Side-chain replacements in a nanobody directed at a YCII-related protein

A methionine, set on a helix beside a histidine, stood out in a site otherwise rich in acidic side chains. The site belonged to a YCII-related domain-containing protein from the Rhizobium/Agrobacterium group, and the binder was a nanobody. All structures and binding effects described here were computed, not measured, and may be mistaken.

Target sequence: MLAIRFALSDPAKADERNALVDEHKAHLRSGHVSILQSGPINDASGVYCGGVVVASVGSMDEMRQFSERDPFVMHGVYSSVSIYEWRPTISNRD

Starting nanobody, numbered sequentially along the chain: QVQLQESGGGLVQAGGSLRLSCAASGSTSSIESMGWYRQAPGKQREFVAISFSGRTYTAGSVKGRFTISRDNAKNTVYLQMNSLEPEDTAVYYCNVRADYQLYWGQGTQVTVSA

Predicted structure:
């Protein structure tokens, strides 16, 4: 099944984000879940405000546990985290 | 489980120095990072410094004055605080991440008088 994590970064935590970004990337590349896509998101003004992960998982609990172990979650860099099952119905190649 | 013991706080005059220590015991083989946060009365807890994977990061507000170091053989993290200012007055908390768990020390008071 596919899961999507939508996370918003706390703007007051920029120092923590800078300190932990390499650990966060290592967690995403760890292979604990199969990442299909991951990337930062910007608000309507083009300013960085968080990140999205799309992963192949065996259960939604697997995605929740993966998210809980993310250094950005553990250290409060993300102020908001939402996790949903993602069921794509339209997929364009390219 | 990881237990944390902080030490080295106290009262110091502005311009002085203190060295904080935090020793971890218990299941220490799983320690990933060690660091420091601080909280002044009526304010939110604020990041100070972290050490992981042989690298260190220090918050902009204390960069150049505070230095984090780590002794992996002793499972101990240090915070050398130089050129202390009254604004550095806070409870300083040791923070350890190990085995997907986040551990906090009890805190040690640092008071900087004019």
């Amino acid at each position: 099944m596919l899961a999507i994590r939508f996370a918003l970064s706390d703007p007051a935590k920029a120092d923590e984000r800078n300190a932990l970004v390499d650990e966060h990337k290592a967690h995403l590349r760890s292979g604990h879940v199969s990442i299909l896509q991951s990337g930062p998101i910007n608000d309507a003004s083009g300013v960085y405000c968080g990140g999205v992960v799309v992963a192949s998982v065996g259960s939604m609990d697997e995605m929740r546990q993966f998210s809980e172990r993310d250094p950005f979650v553990m250290h409060g860099v993300y102020s908001s985290v939402s996790i949903y099952e993602w069921r794509p119905t339209i997929s364009n190649r390219d | 489980q990881v237990q944390l013991q902080e030490s080295g706080g106290g009262l110091v005059q502005a311009g002085g120095s203190l060295r904080l220590s935090c020793a971890a015991s218990g299941s220490t083989s799983s320690i990933e990072s060690m660091g420091w946060y601080r909280q002044a009365p009526g304010k939110q807890r604020e990041f100070v410094a972290i050490s992981f994977s042989g690298r260190t990061y220090t918050a902009g507000s204390v960069k150049g004055r505070f230095t984090i170091s780590r002794d992996n053989a002793k499972n101990t993290v240090y915070l050398q605080m130089n050129s202390l200012e009254p604004e550095d007055t806070a409870v300083y908390y040791c923070n350890v991440r190990a085995d997907y768990q986040l551990y906090w020390g009890q805190g040690t008071q640092v008071t900087v008088s004019a």

In the starting model, binder residues F47, F52, R55, Y57, A59 and G60 lined the acidic helical stretch from target D15 to E23. Binder Y37 and the CDR3 residues R97, Y100 and L102 met a second patch, comprising target H32, R69, P71, M74 and H75. Each trial made replacements in the best nanobody so far, termed the reference.

In trial 1, the A59F/R97I binder was predicted to bind far less avidly than the reference. A59 in CDR2 had rested against target D15, while R97 had formed a salt bridge with target E23, hydrogen-bonded to H75 and lain against P71 and M74. The variant could not be placed reliably. Bulky, uncharged groups may have been poor neighbours for these carboxylates, but neither replacement was isolated.

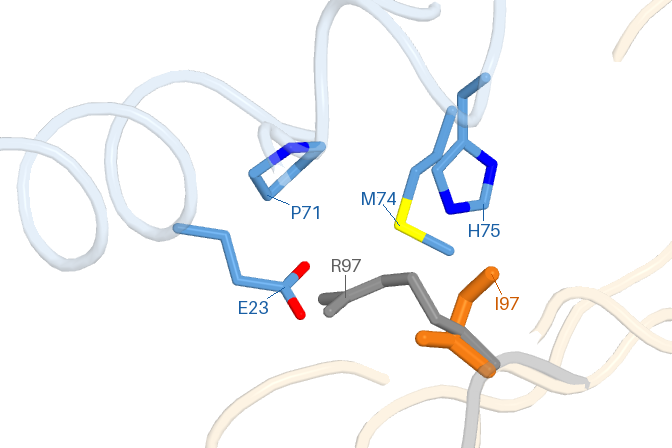
R97I overlaid on the reference pose near target E23, P71, M74 and H75, with the old side chain gray, the new one orange and target residues blue. Throughout, dashed lines are the polar contacts of just the one model drawn; the discussion ignores those that don't recur across predictions.

In trial 2, predicted affinity decreased sharply following Y57L/R97Y. Y57 in CDR2 had covered target N18 and A19, and leucine offered neither its ring nor its hydroxyl. Tyrosine at binder position 97 put a rigid ring where a flexible cation had reached target E23. No dependable binding mode emerged, and either change could have been responsible.

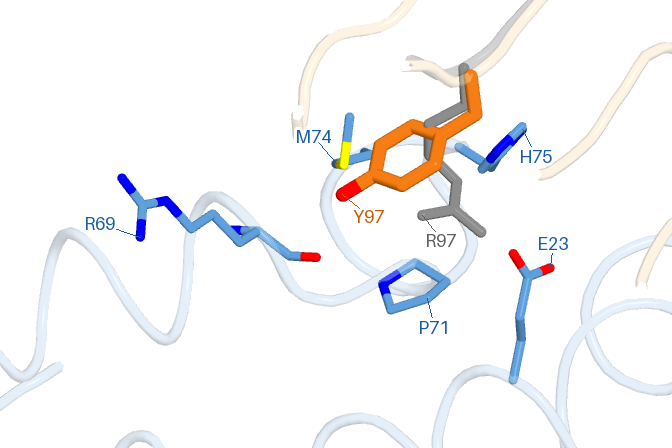
R97Y overlaid on the reference pose, with target E23, R69, P71, M74 and H75.

For the I50Q/Y57M variant of trial 3, computed affinity fell far below that of the reference. I50 in CDR2 had only grazed target A19, L20 and H75. The variant's position was uncertain, so the cause could only be inferred: a polar amide near a largely nonpolar spot, loss of the ring over target N18 and A19, or both.

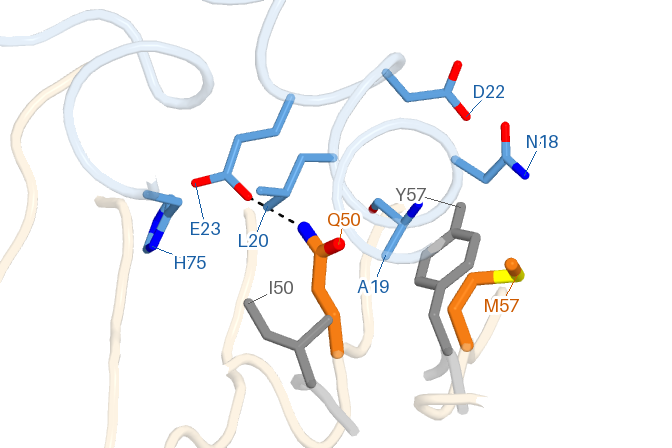
Y57M and I50Q, with target N18, A19, L20, D22, E23 and H75.

Trial 4, F52L/R55K/R97G, was a probable wash for binding. In CDR2, leucine preserved the contact with target E23 and lysine the salt bridge with target D22. Glycine gave up all the contacts of binder R97, and binder F47 left target A19, but binder S53 gained a hydrogen bond to target E23. R97 thus appeared dispensable in this combination, perhaps because the CDR2 changes compensated. The reference was retained.

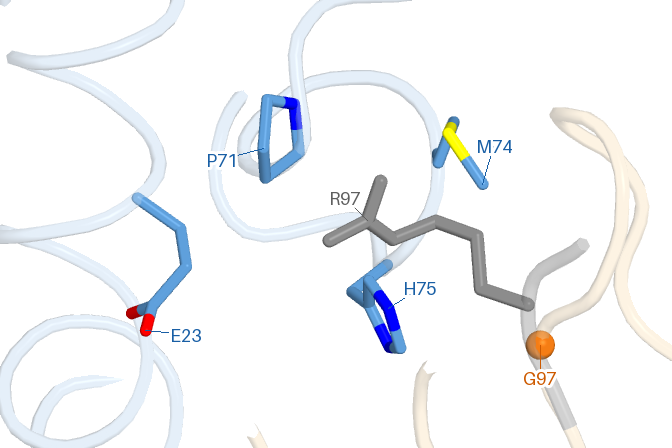
R97G, with target E23, P71, M74 and H75.

In trial 5, the complex bearing S33A/R97L/L102Y was likely much looser than the reference complex. S33 in CDR1 had only brushed target E23, whereas binder R97 and L102 had both lain against target M74. No trustworthy arrangement was found. Reshaping both CDR3 side chains may have spoiled the fit around the methionine.

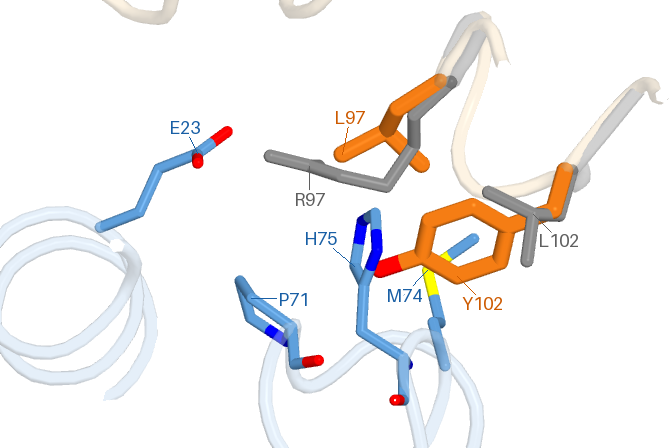
L102Y and R97L overlaid on the reference pose, with target E23, P71, M74 and H75.

The R55N/Y57M/Y100D binder of trial 6 was expected to bind far less avidly than the reference. It lacked the charge that had paired with target D22, the ring over target N18 and A19, and the tyrosine that had hydrogen-bonded to target H32 and leaned on R69. Its placement was unresolved, and these losses could not be separated.

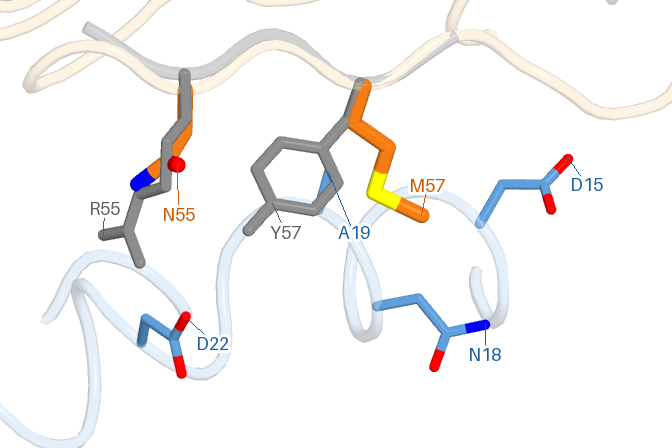
Y57M and R55N overlaid on the reference pose, with target D15, N18, A19 and D22.

In trial 7, modelled affinity decreased greatly following R97I/Y100S. The two original CDR3 side chains had together spanned target E23, H32, R69, P71, M74 and H75. Their shorter successors plausibly covered this surface poorly, although there was no reliable complex to confirm it.

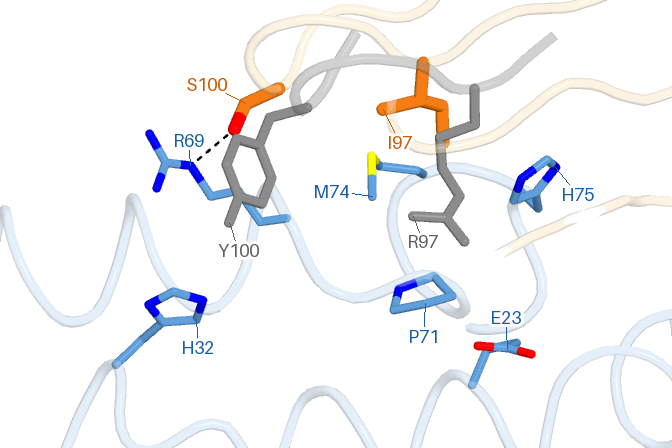
R97I and Y100S, with target E23, H32, R69, P71, M74 and H75.

For the G54K/R55K variant of trial 8, predicted affinity rose, and this design became the reference. Binder K55 formed salt bridges with both target D22 and E23, where arginine had reached only D22. K54, like the glycine before it, made no lasting contact, though its charge may have suited the acidic helix. Binder F52 gained contact with target A19 and L20, and binder Y57 a hydrogen bond to target D15. In exchange, binder Y37 lost its bond to target H75, and binder F47 its contact with target A19.

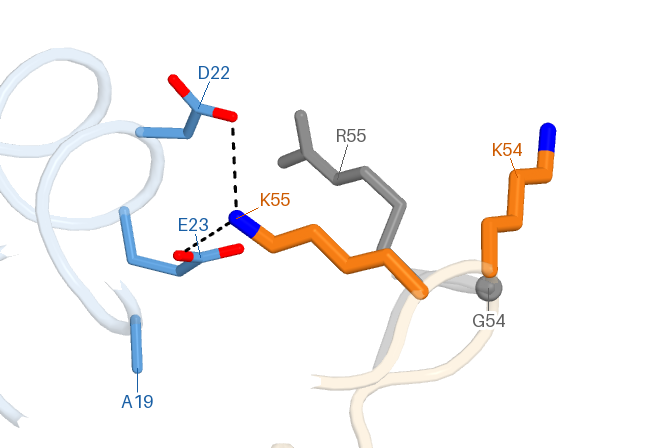
R55K and G54K, with target A19, D22 and E23.

Trial 9, F52V/R97M/Y100E, was a probable severe impairment. In the new reference, binder F52 lay against target A19, L20 and E23, binder R97 engaged target M74 and H75, and binder Y100 met target R69 and M74. The variant found no convincing position. It had lost two rings and become more negative, either of which could have hurt at this acidic site.

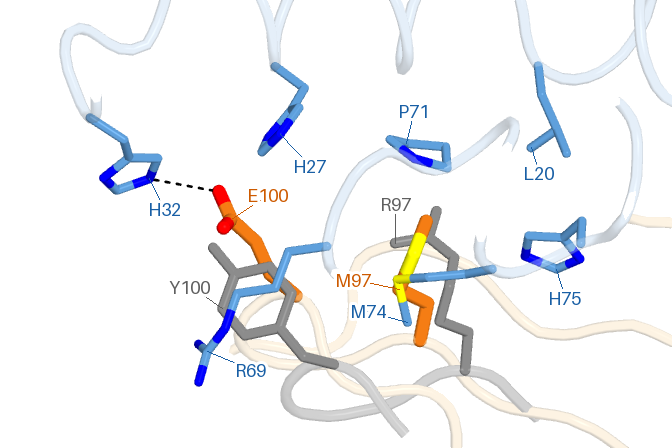
R97M and Y100E, with target L20, H27, H32, R69, P71, M74 and H75.

In trial 10, the complex bearing S33Q/K55Y/R97Q was predicted to be much looser than the reference complex. Tyrosine could not reproduce the salt bridges from binder K55 to target D22 and E23, and glutamines replaced both a small serine and an arginine near target H75. The geometry remained undetermined, leaving the loss of positive charge as one plausible explanation.

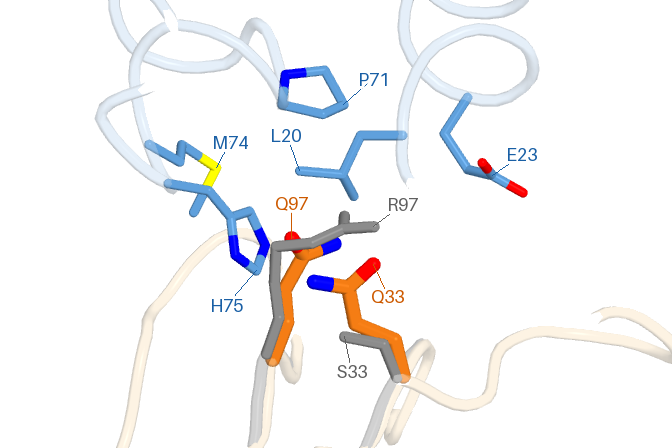
R97Q and S33Q overlaid on the reference pose, with target L20, E23, P71, M74 and H75.

The F52L/T58V/D99E binder of trial 11 was predicted to bind more avidly than the reference, and all three replacements were carried forward. Binder L52 stayed against target E23 but gave up A19 and L20, while binder K55 gained a hydrogen bond to the backbone of target A19. Positions 58 in CDR2 and 99 in CDR3 had no persistent contact before or after. The smaller leucine may have let CDR2 settle differently, but the contacts did not show which replacement mattered.

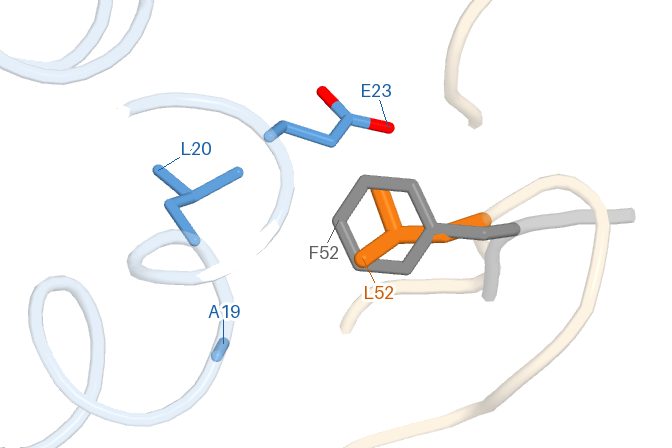
F52L, with target A19, L20 and E23.

In trial 12, computed affinity decreased steeply following Y57N/Y100W. Binder Y57 had by now lain across target D15, N18 and A19, hydrogen-bonding to the first two; asparagine reached only A19. Binder W100 still met target R69. Binder K55 also lost its backbone hydrogen bond, and binder R97 its packing against target H75. The shrunken footprint at position 57 was a likely contributor, though the tryptophan may have added to the cost.

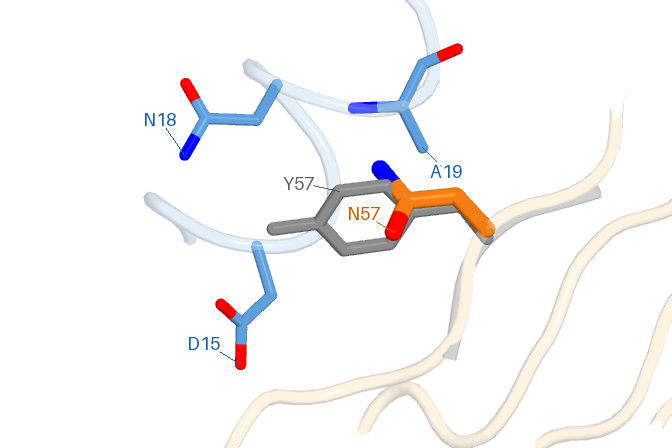
Y57N, with target D15, N18 and A19.

For the Y57W/Y100T variant of trial 13, expected affinity fell far below that of the reference. Tryptophan still covered target D15, N18 and A19 but made neither of the tyrosine's hydrogen bonds, and threonine remained against target R69. This suggested that aromatic coverage alone was insufficient at binder position 57, although the ring at position 100 had been removed at the same time.

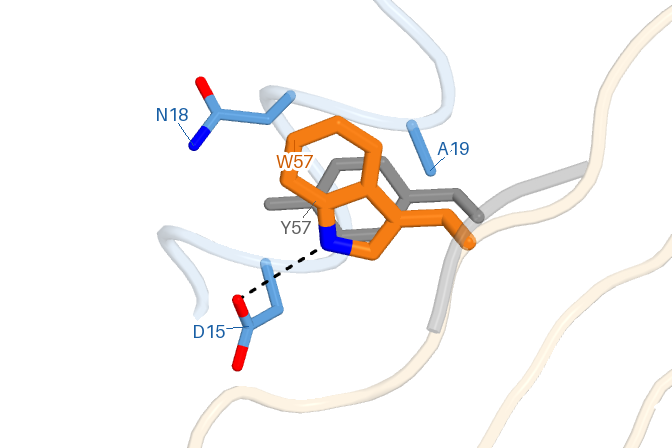
Y57W, with target D15, N18 and A19.

Trial 14, S33T/Y100Q, was a probable impairment. Binder Q100 kept the contact with target R69 and added a hydrogen bond to it, while T33 merely skimmed target E23 and H75. Binder K55 lost its bond to the backbone of target A19. The new hydrogen bond apparently did not offset the other changes.

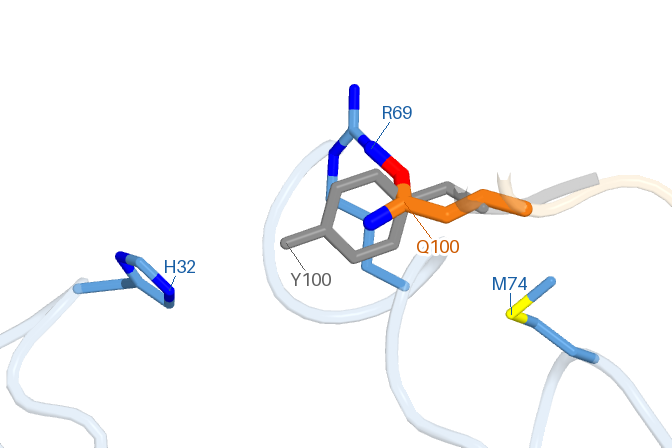
Y100Q, with target H32, R69 and M74.

In trial 15, the complex bearing Y100W/Q101Y was modelled as looser than the reference complex. Tryptophan rested on target R69 as tyrosine had, and binder position 101 stayed at the margin of target M74. These essentially unchanged contacts did not explain the decline.

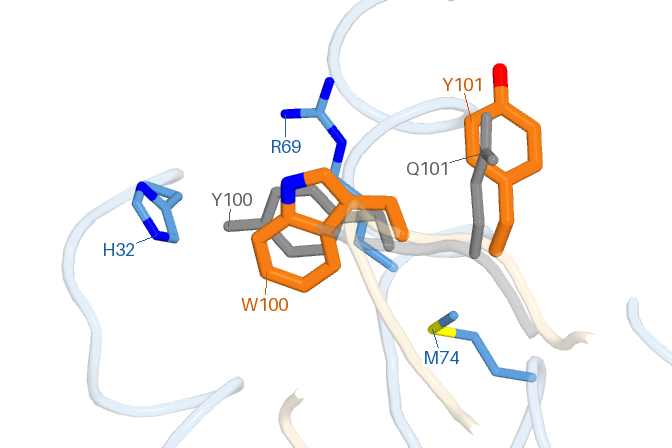
Y100W and Q101Y, with target H32, R69 and M74.

The K55R/R97L binder of trial 16 was expected to bind far less avidly than the reference. Binder R55 only brushed the helix, without the lysine's salt bridge to target D22 or its bond to the A19 backbone. Binder L97 kept target M74 but lost the E23 salt bridge and the interactions with H75. Target M74 also gained contact with binder Y100 and lost it with L102. Losing polar anchors in both loops at once probably accounted for the drop.

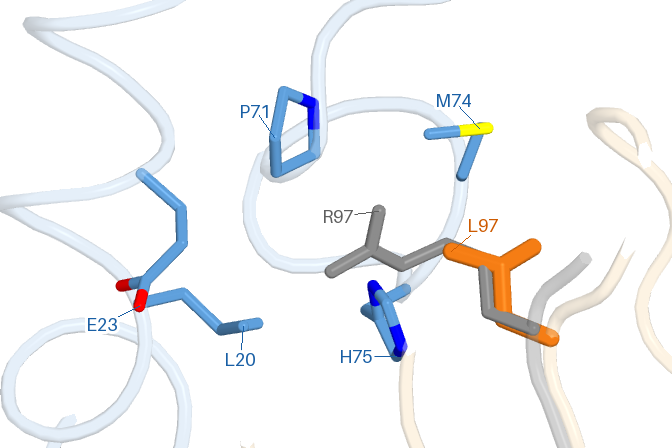
R97L, with target L20, E23, P71, M74 and H75.

In trial 17, predicted affinity decreased greatly following I50Y/Y57L/Y100S. Tyrosine brought extra bulk where binder I50 had lightly met target A19, L20 and H75. Leucine could not supply side-chain hydrogen bonds to target D15 and N18, and serine offered little surface to target R69. With no credible complex to inspect, any of these remained a possible cause.

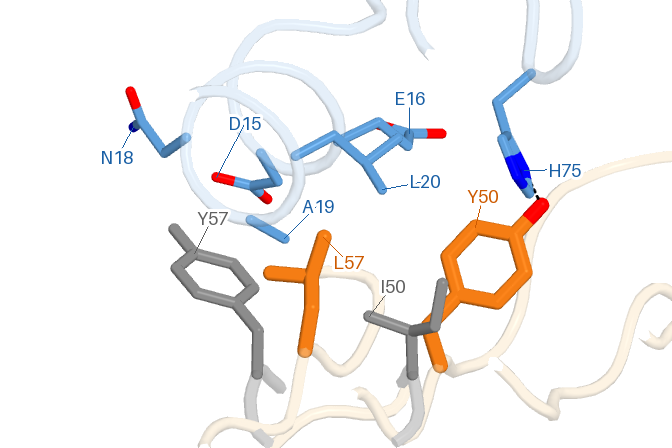
Y57L and I50Y, with target D15, E16, N18, A19, L20 and H75.

The best design overall came from trial 11 and carried F52L/G54K/R55K/T58V/D99E. It was predicted to bind far better than the starting nanobody, and its interface was modelled with moderate confidence.

Final sequence: QVQLQESGGGLVQAGGSLRLSCAASGSTSSIESMGWYRQAPGKQREFVAISLSKKTYVAGSVKGRFTISRDNAKNTVYLQMNSLEPEDTAVYYCNVRAEYQLYWGQGTQVTVSA

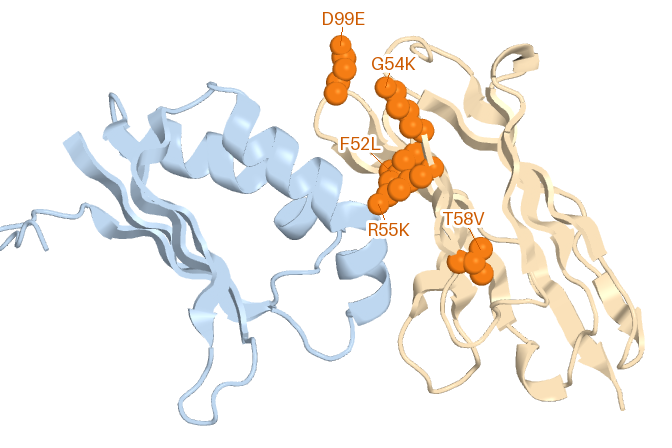
The whole final complex, with the target pale blue, the binder pale orange and the side chains that differ from the start as orange spheres.

Along the target's acidic helix, the predictions favored positive charge and hydrogen bonding from CDR2. This meant lysine at binder position 55, for target D22 and the A19 backbone, and tyrosine at position 57, for target D15, N18 and A19. Leucine sufficed at position 52 against target E23, while binder F47, A59 and the G60 backbone held the region around target D15. At the second patch, the predictions favored arginine at binder position 97, linking target E23 with M74 and H75, together with Y100 against target R69 and L102 against target M74. Binder K54, V58 and E99 accompanied the gains without direct contacts, and their separate value was unknown.

The predictions argued against neutralizing position 55, exchanging the tyrosine at 57 or 100 even for another aromatic residue, and placing a sizeable uncharged side chain at 97, where only glycine was tolerated as a replacement, in one combination. Because every trial combined replacements, these preferences were inferred from recurring patterns and were not established one position at a time.